Fitting a nanobody to a DUF3343 domain

A glutamate on a helix sits amid the site studied here, with methionines, an isoleucine and a strand nearby. The target is a DUF3343 domain-containing protein from the TACK group. All structures and binding changes here are computed predictions, not observations.

Target: MERQQAVSVVKEIFECCRFIEGKNIKLMPPNADDVLSKGCQIHIDAKDDDILMDCLEKVAIGNELAMVKEGQLVILYKPLVKLG

Starting nanobody: EVQLVESGGGLVEAGGSLRLSCVASGLTIKYYSMAWFRQVPGQEREFVSHILGFSGATYYADSVKGRFTISRDNAKNAMYLQMNELKPDDTAVYYCAASKHSIPSLNVEPLISFWGQGTQVTVSS

A model of the two together, with the target as the first chain:
Amino acid sequence: MERQQAVSVVKEIFECCRFIEGKNIKLMPPNADDVLSKGCQIHIDAKDDDILMDCLEKVAIGNELAMVKEGQLVILYKPLVKLG
Amino acid sequence: EVQLVESGGGLVEAGGSLRLSCVASGLTIKYYSMAWFRQVPGQEREFVSHILGFSGATYYADSVKGRFTISRDNAKNAMYLQMNELKPDDTAVYYCAASKHSIPSLNVEPLISFWGQGTQVTVSS
């Protein structure tokens, strides 16, 4: 995703996802070697907090982003595949 | 080892109903987006429906909206497809599928990690 959108999404997470407090969130720069995503990513160490996971997925949906869980890490990203 | 096992397929008259089940083992479905696809021999696999693992948001192909309902039971580690008002055009092999990725679109197939073996649904005129 574009950096401006990533900053806006991070702000939305802090405003809307109450259980984000005490979790680590990082805005990740573009990685040209990433075959699944375009531009910036947001990495959240969400642990196994199901209420937070539900909120993050809703934020992702509202911003036309994909979400994936890798262990305890959640990644919000703009997929390279066309969203229909 | 991950296994997705479909059941509930069969022969039904047009206008009838069927309920498909998909029982998962080797994964916990609440952490996955679960999907149904269908395929007629000689044609490409077609998206039917999926349900996102965390929010439970649901998506349907236009051809099945209002007739089919996707649901899940996390306690039984199972996903279901309730198929009402069945038409001959619904005749296909139906596949259960799972993805780690939650996407807000119908284009989930490139991100599927696990597939079931399929169950035949046949709708007669």

Numbering runs sequentially along each chain, without an antibody scheme. The nanobody's CDR2 loop lies against the helix bearing that glutamate, the target's Glu57, while CDR3 follows the target's strand around Met67 and reaches its tail. Each candidate carries nanobody substitutions and is compared with the incumbent, the best design so far.

Lys100Arg, Asn107Asp and Val108Ile together are predicted to be neutral. Arg100 trades a salt bridge with the target's Glu70 for a hydrogen bond to the backbone of its Lys69. Asp107 loses a hydrogen bond to the target's Lys82 backbone, and position 108 makes no lasting contact either way.

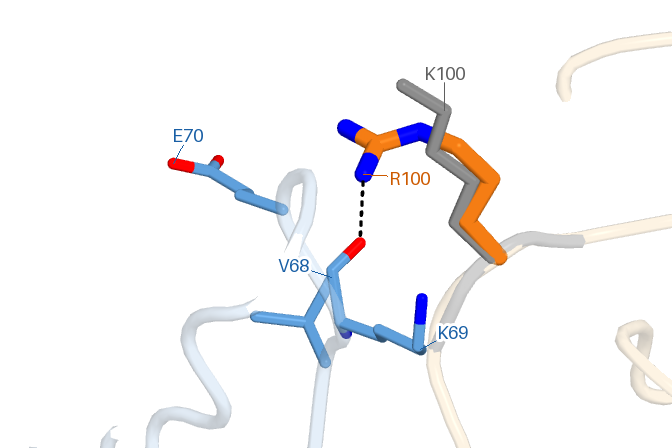
Lys100Arg near the target's Val68, Lys69 and Glu70, with the old side chain gray, the new one orange and target residues blue. The close-ups each come from a single predicted structure, whose polar contacts are dashed; the discussion ignores those that don't recur across predictions.

Leu52His, His101Trp and Pro104Tyr score far below the incumbent, with no reliable placement on the target. Originally, Leu52 and Pro104 both rest on the target's Ile61, and His101 hydrogen-bonds to its Tyr77. Larger rings may not fit these spots, though none is tested alone.

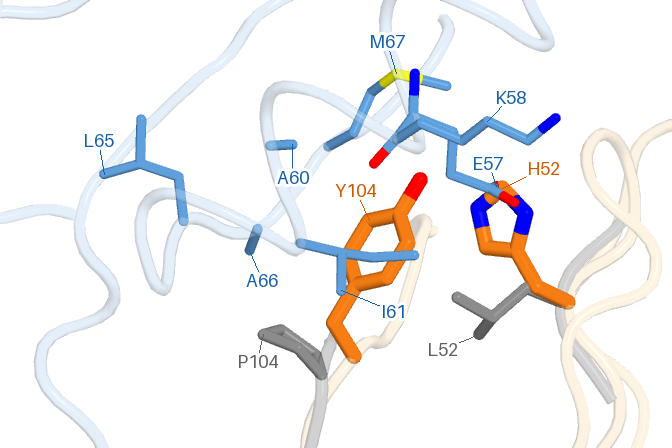
Pro104Tyr and Leu52His, laid onto the earlier design's pose, near the target's Glu57, Ile61 and Leu65.

Asn107Asp alone leaves the prediction essentially unchanged. Aspartate lacks asparagine's hydrogen-bond donor and simply leans on the target's Lys82, so the bond to that backbone seems dispensable at this stage.

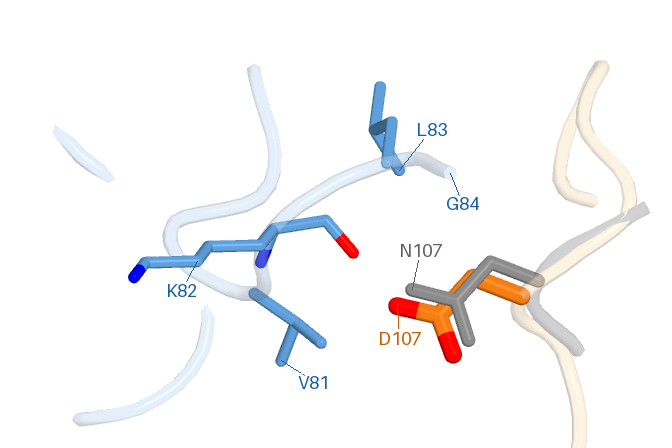
Asn107Asp beside the target's Val81, Lys82 and Leu83.

Gly53Asp with Ser102Tyr ranks far worse, and the complex cannot be modelled with confidence. In the incumbent, Ser102 hydrogen-bonds to the target's Glu57 and pairs backbones with its Met67. Tyrosine may crowd that spot, while Asp53 would bring negative charge near the same glutamate.

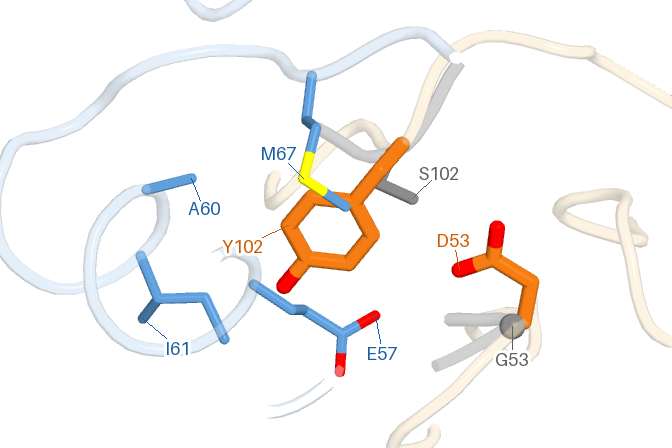
Ser102Tyr and Gly53Asp around the target's Glu57 and Met67.

For Phe54Trp with Ser102Glu, the predicted effect is strongly negative. Trp54 keeps the target's Met53 and Met67 but leaves Glu57 for Lys69. Glu102 retains the backbone pairing, yet replaces a hydrogen bond to the target's Glu57 with a like charge, a plausible source of repulsion. The nanobody's Ser55 also slips off the target's Lys58.

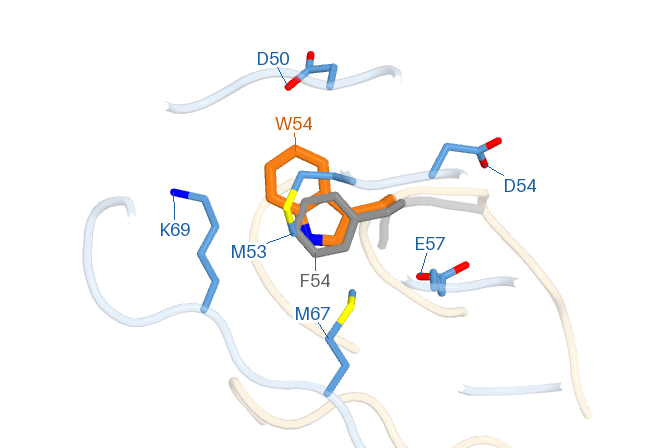
Phe54Trp among the target's Met53, Glu57, Met67 and Lys69.

Tyr31Leu and Ser55Pro come out far behind in the prediction, without a dependable binding arrangement. Tyr31 only grazes the target's Asp50, but Ser55 bonds to the target's Glu57 through both side chain and backbone. Proline has neither a hydroxyl nor a backbone NH, making it the likelier cause.

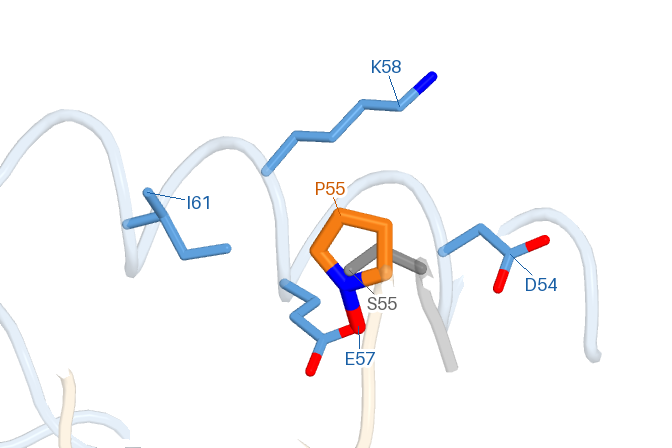
Ser55Pro beside the target's Glu57 and Lys58.

Leu111Tyr is predicted to be beneficial and gives a new incumbent. Leucine hardly reaches the target's Leu36 and Tyr77. Tyrosine lies against both, extends to the target's Pro79 and Val81, and hydrogen-bonds to its Leu36 backbone. The longer aromatic side chain appears to cover a largely nonpolar patch that leucine leaves open.

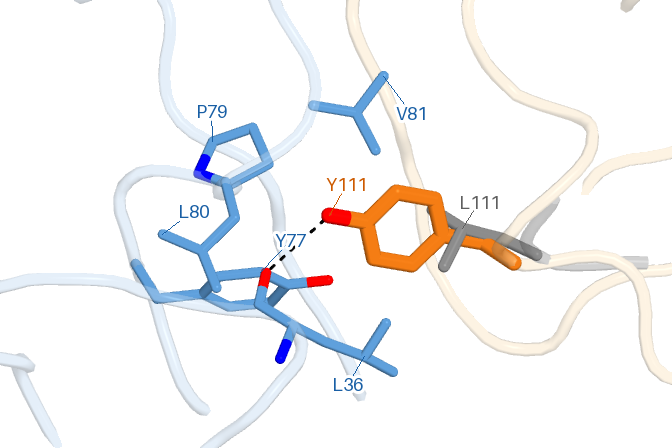
Leu111Tyr against the target's Leu36, Tyr77, Pro79 and Val81.

Phe54Tyr scores level with the incumbent, so phenylalanine stays. Either ring nestles against the target's Met53, Glu57 and Met67, and the added hydroxyl finds no partner.

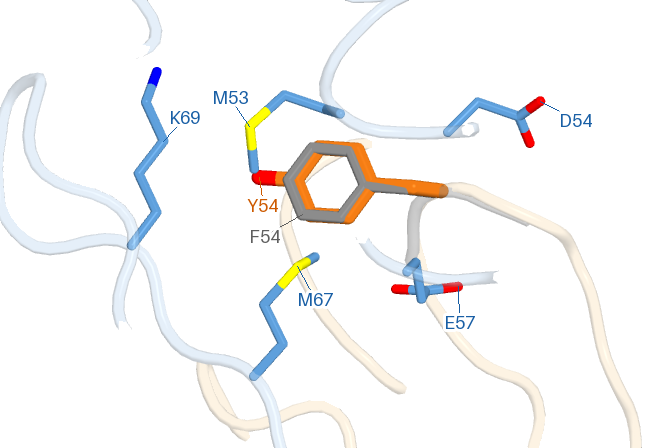
Phe54Tyr beside the target's Met53, Glu57 and Met67.

Ser102Thr ranks worse. Threonine keeps serine's bonds to the target's Glu57 and Met67, so the contacts do not explain the drop. There may be little room for the extra methyl.

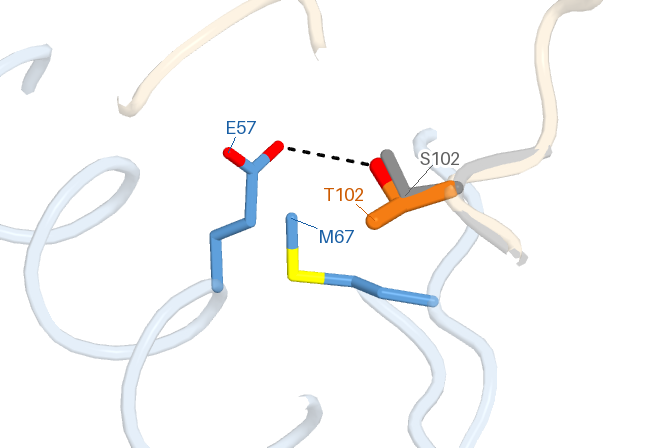
Ser102Thr between the target's Glu57 and Met67.

Gly53Pro with Lys100Arg comes out ahead in the prediction, and both are kept. Pro53 presses on the target's Glu57, which glycine only brushes, and may stiffen CDR2. Arg100 again swaps the target's Glu70 for its Lys69 backbone. The gain comes even though the nanobody's Tyr111 loses the target's Leu36 and His101 stops resting against the target's Tyr77. Arginine's earlier appearance in a neutral candidate points toward proline, without isolating it.

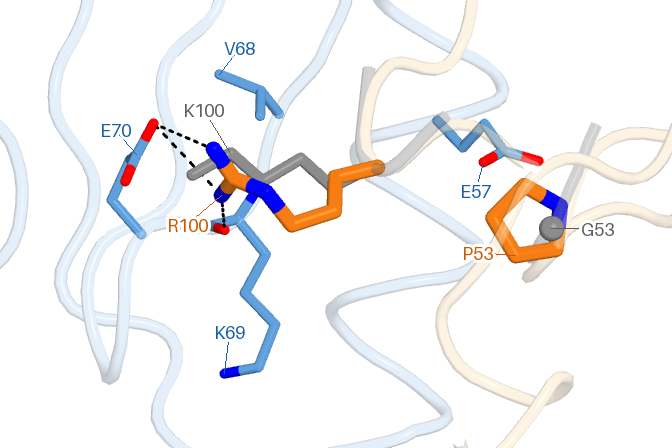
Lys100Arg and Gly53Pro with the target's Glu57, Lys69 and Glu70.

Ser55Met, Ala57Val and Ile103Leu are predicted to be deleterious. Val57 gains contact with the target's Ile61, and Leu103 with its Ala66. Met55 keeps the backbone bond to the target's Glu57 but gives up the side-chain bond and contact with its Lys58, losses that may outweigh the new packing.

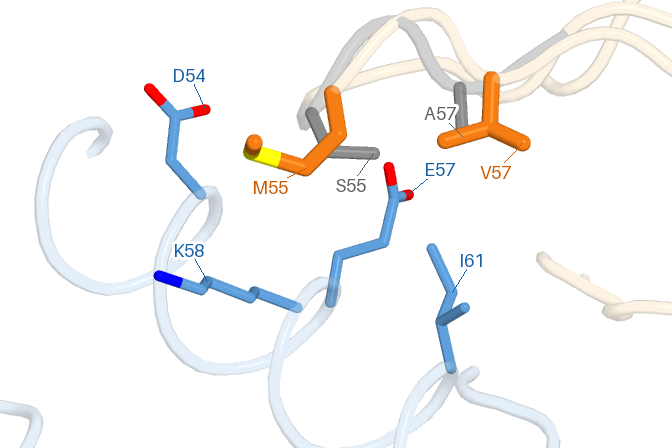
Ser55Met and Ala57Val along the target's Glu57, Lys58 and Ile61.

Arg100Leu with His101Val ranks far worse. Leu100 falls short of the target's Val68 and loses the bond to its Lys69 backbone. Val101 still touches that valine but cannot hydrogen-bond to the target's Tyr77. This stretch seems to need reach and polar groups.

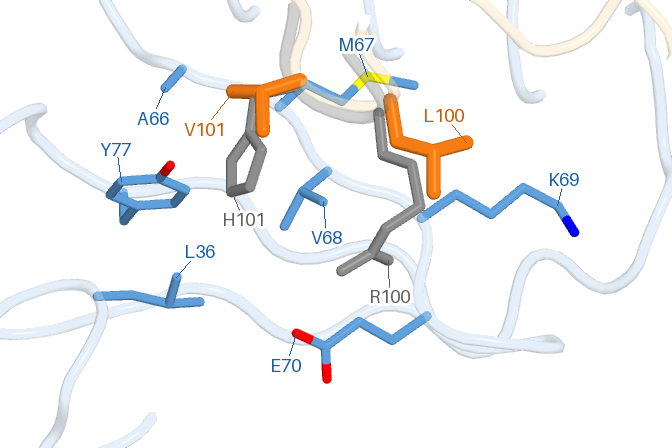
His101Val and Arg100Leu near the target's Val68, Lys69 and Tyr77.

Phe54Leu, Ser55Arg and Gly56Ser score far below the incumbent. Leu54 loses the target's Glu57 and Met67. Arg55 gains a salt bridge with the target's Asp54 but drops serine's side-chain bond to Glu57, while position 56 stays peripheral. The nanobody's Leu52 and Ser102 also pack less against the glutamate, suggesting that the whole cluster loosens.

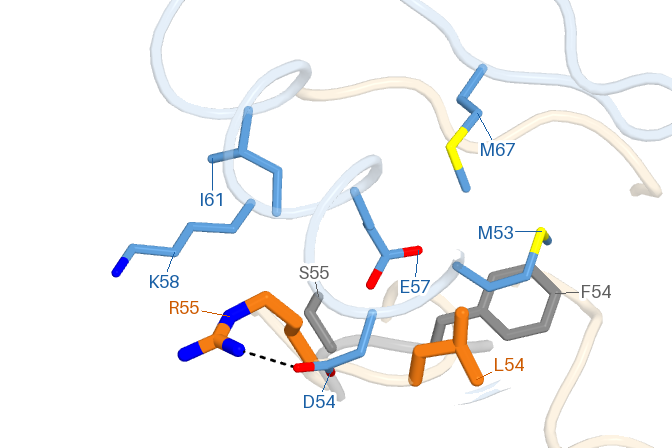
Ser55Arg and Phe54Leu near the target's Asp54, Glu57 and Met67.

Leu106Gly is predicted to be neutral and is not kept. Neither residue makes a persistent target contact, which fits the lack of change.

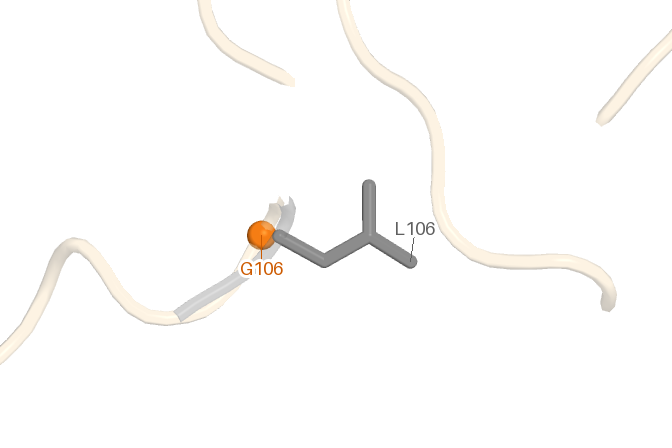
Leu106Gly, with no target residue close enough to draw.

Pro53Ala with His101Gln comes out behind in the prediction. Alanine retreats from the target's Glu57, and glutamine keeps the target's Val68 but misses the hydrogen bond to its Tyr77. Either loss could matter, and polarity alone does not preserve histidine's bond.

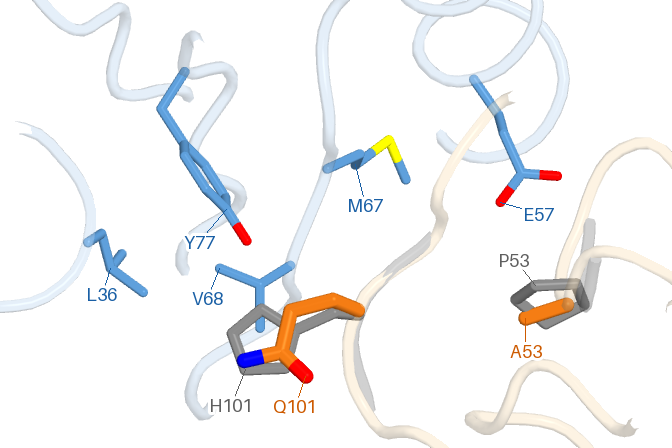
His101Gln and Pro53Ala with the target's Glu57, Val68 and Tyr77.

For Ala57Ile, Ser105Arg and Ser113Asp, the predicted effect is positive, and all three join the incumbent. Ile57 reaches the target's Ile61, which alanine scarcely meets. Arg105 forms a salt bridge with the target's Glu64 and lies against its Leu83, where serine has no stable contact by this stage. Position 113 stays clear of the target. The nanobody's Pro104 now touches that leucine too, and Leu106 and Asn107 pair backbones with it. A better-secured target tail may contribute, but credit cannot be divided.

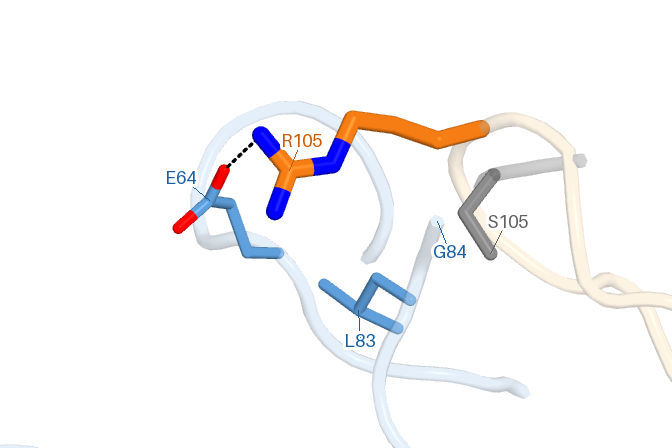
Ser105Arg beside the target's Glu64 and Leu83.

Leu52Gly, Asn107Asp and Tyr111Arg rank far worse. Gly52 gives up packing on the target's Glu57 and Ile61, and Arg111 lifts off its Tyr77 and Val81. Asp107, tolerated earlier, now forfeits bonds to both Lys82 and Leu83 on the target. The nanobody's Pro104 also sheds contacts, and new ones from Glu109 to the target's Pro79 and Leu80 apparently fail to compensate.

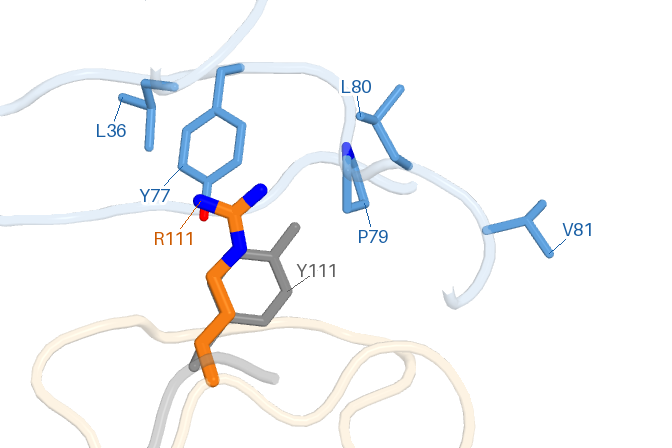
Tyr111Arg near the target's Leu36, Tyr77 and Val81.

The best design carries Gly53Pro, Ala57Ile, Lys100Arg, Ser105Arg, Leu111Tyr and Ser113Asp. It ranks far better than the start in the prediction, with a confidently modelled interface.

Final nanobody: EVQLVESGGGLVEAGGSLRLSCVASGLTIKYYSMAWFRQVPGQEREFVSHILPFSGITYYADSVKGRFTISRDNAKNAMYLQMNELKPDDTAVYYCAASRHSIPRLNVEPYIDFWGQGTQVTVSS

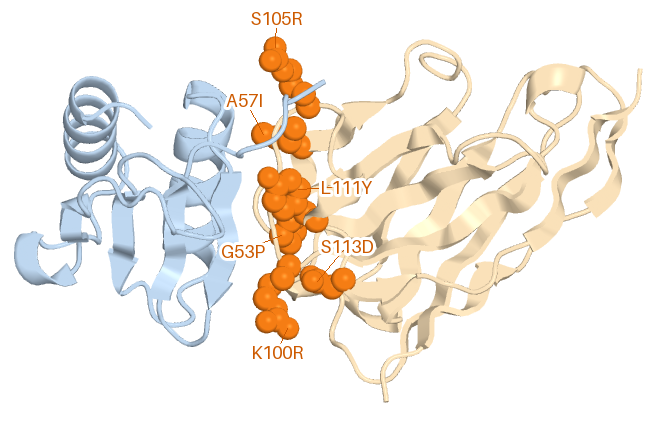
The whole final complex, with the target pale blue, the nanobody pale orange and side chains that differ from the start as orange spheres.

The predictions favor a binder that encloses the target's Glu57, with small hydrogen-bonding serines at nanobody positions 55 and 102, proline at 53, and phenylalanine or tyrosine at 54 against the target's methionines. They favor nonpolar cover for the target's Ile61, here from Leu52, Ile57 and Pro104. Toward the target's strand and tail, they favor histidine at 101 bonding to Tyr77 and tyrosine at 111 covering Tyr77 and Val81. The leading design also pairs backbones with the target's Met67 and Leu83, and sets Arg105 and Lys30 opposite the target's Glu64 and Asp50.

The predictions disfavor anything tried that is larger than serine at nanobody position 102, even threonine. Although they come from combined substitutions, they also argue against added negative charge beside the target's Glu57, losing the hydroxyl at 55, and shrinking the side chains at 52 or 54.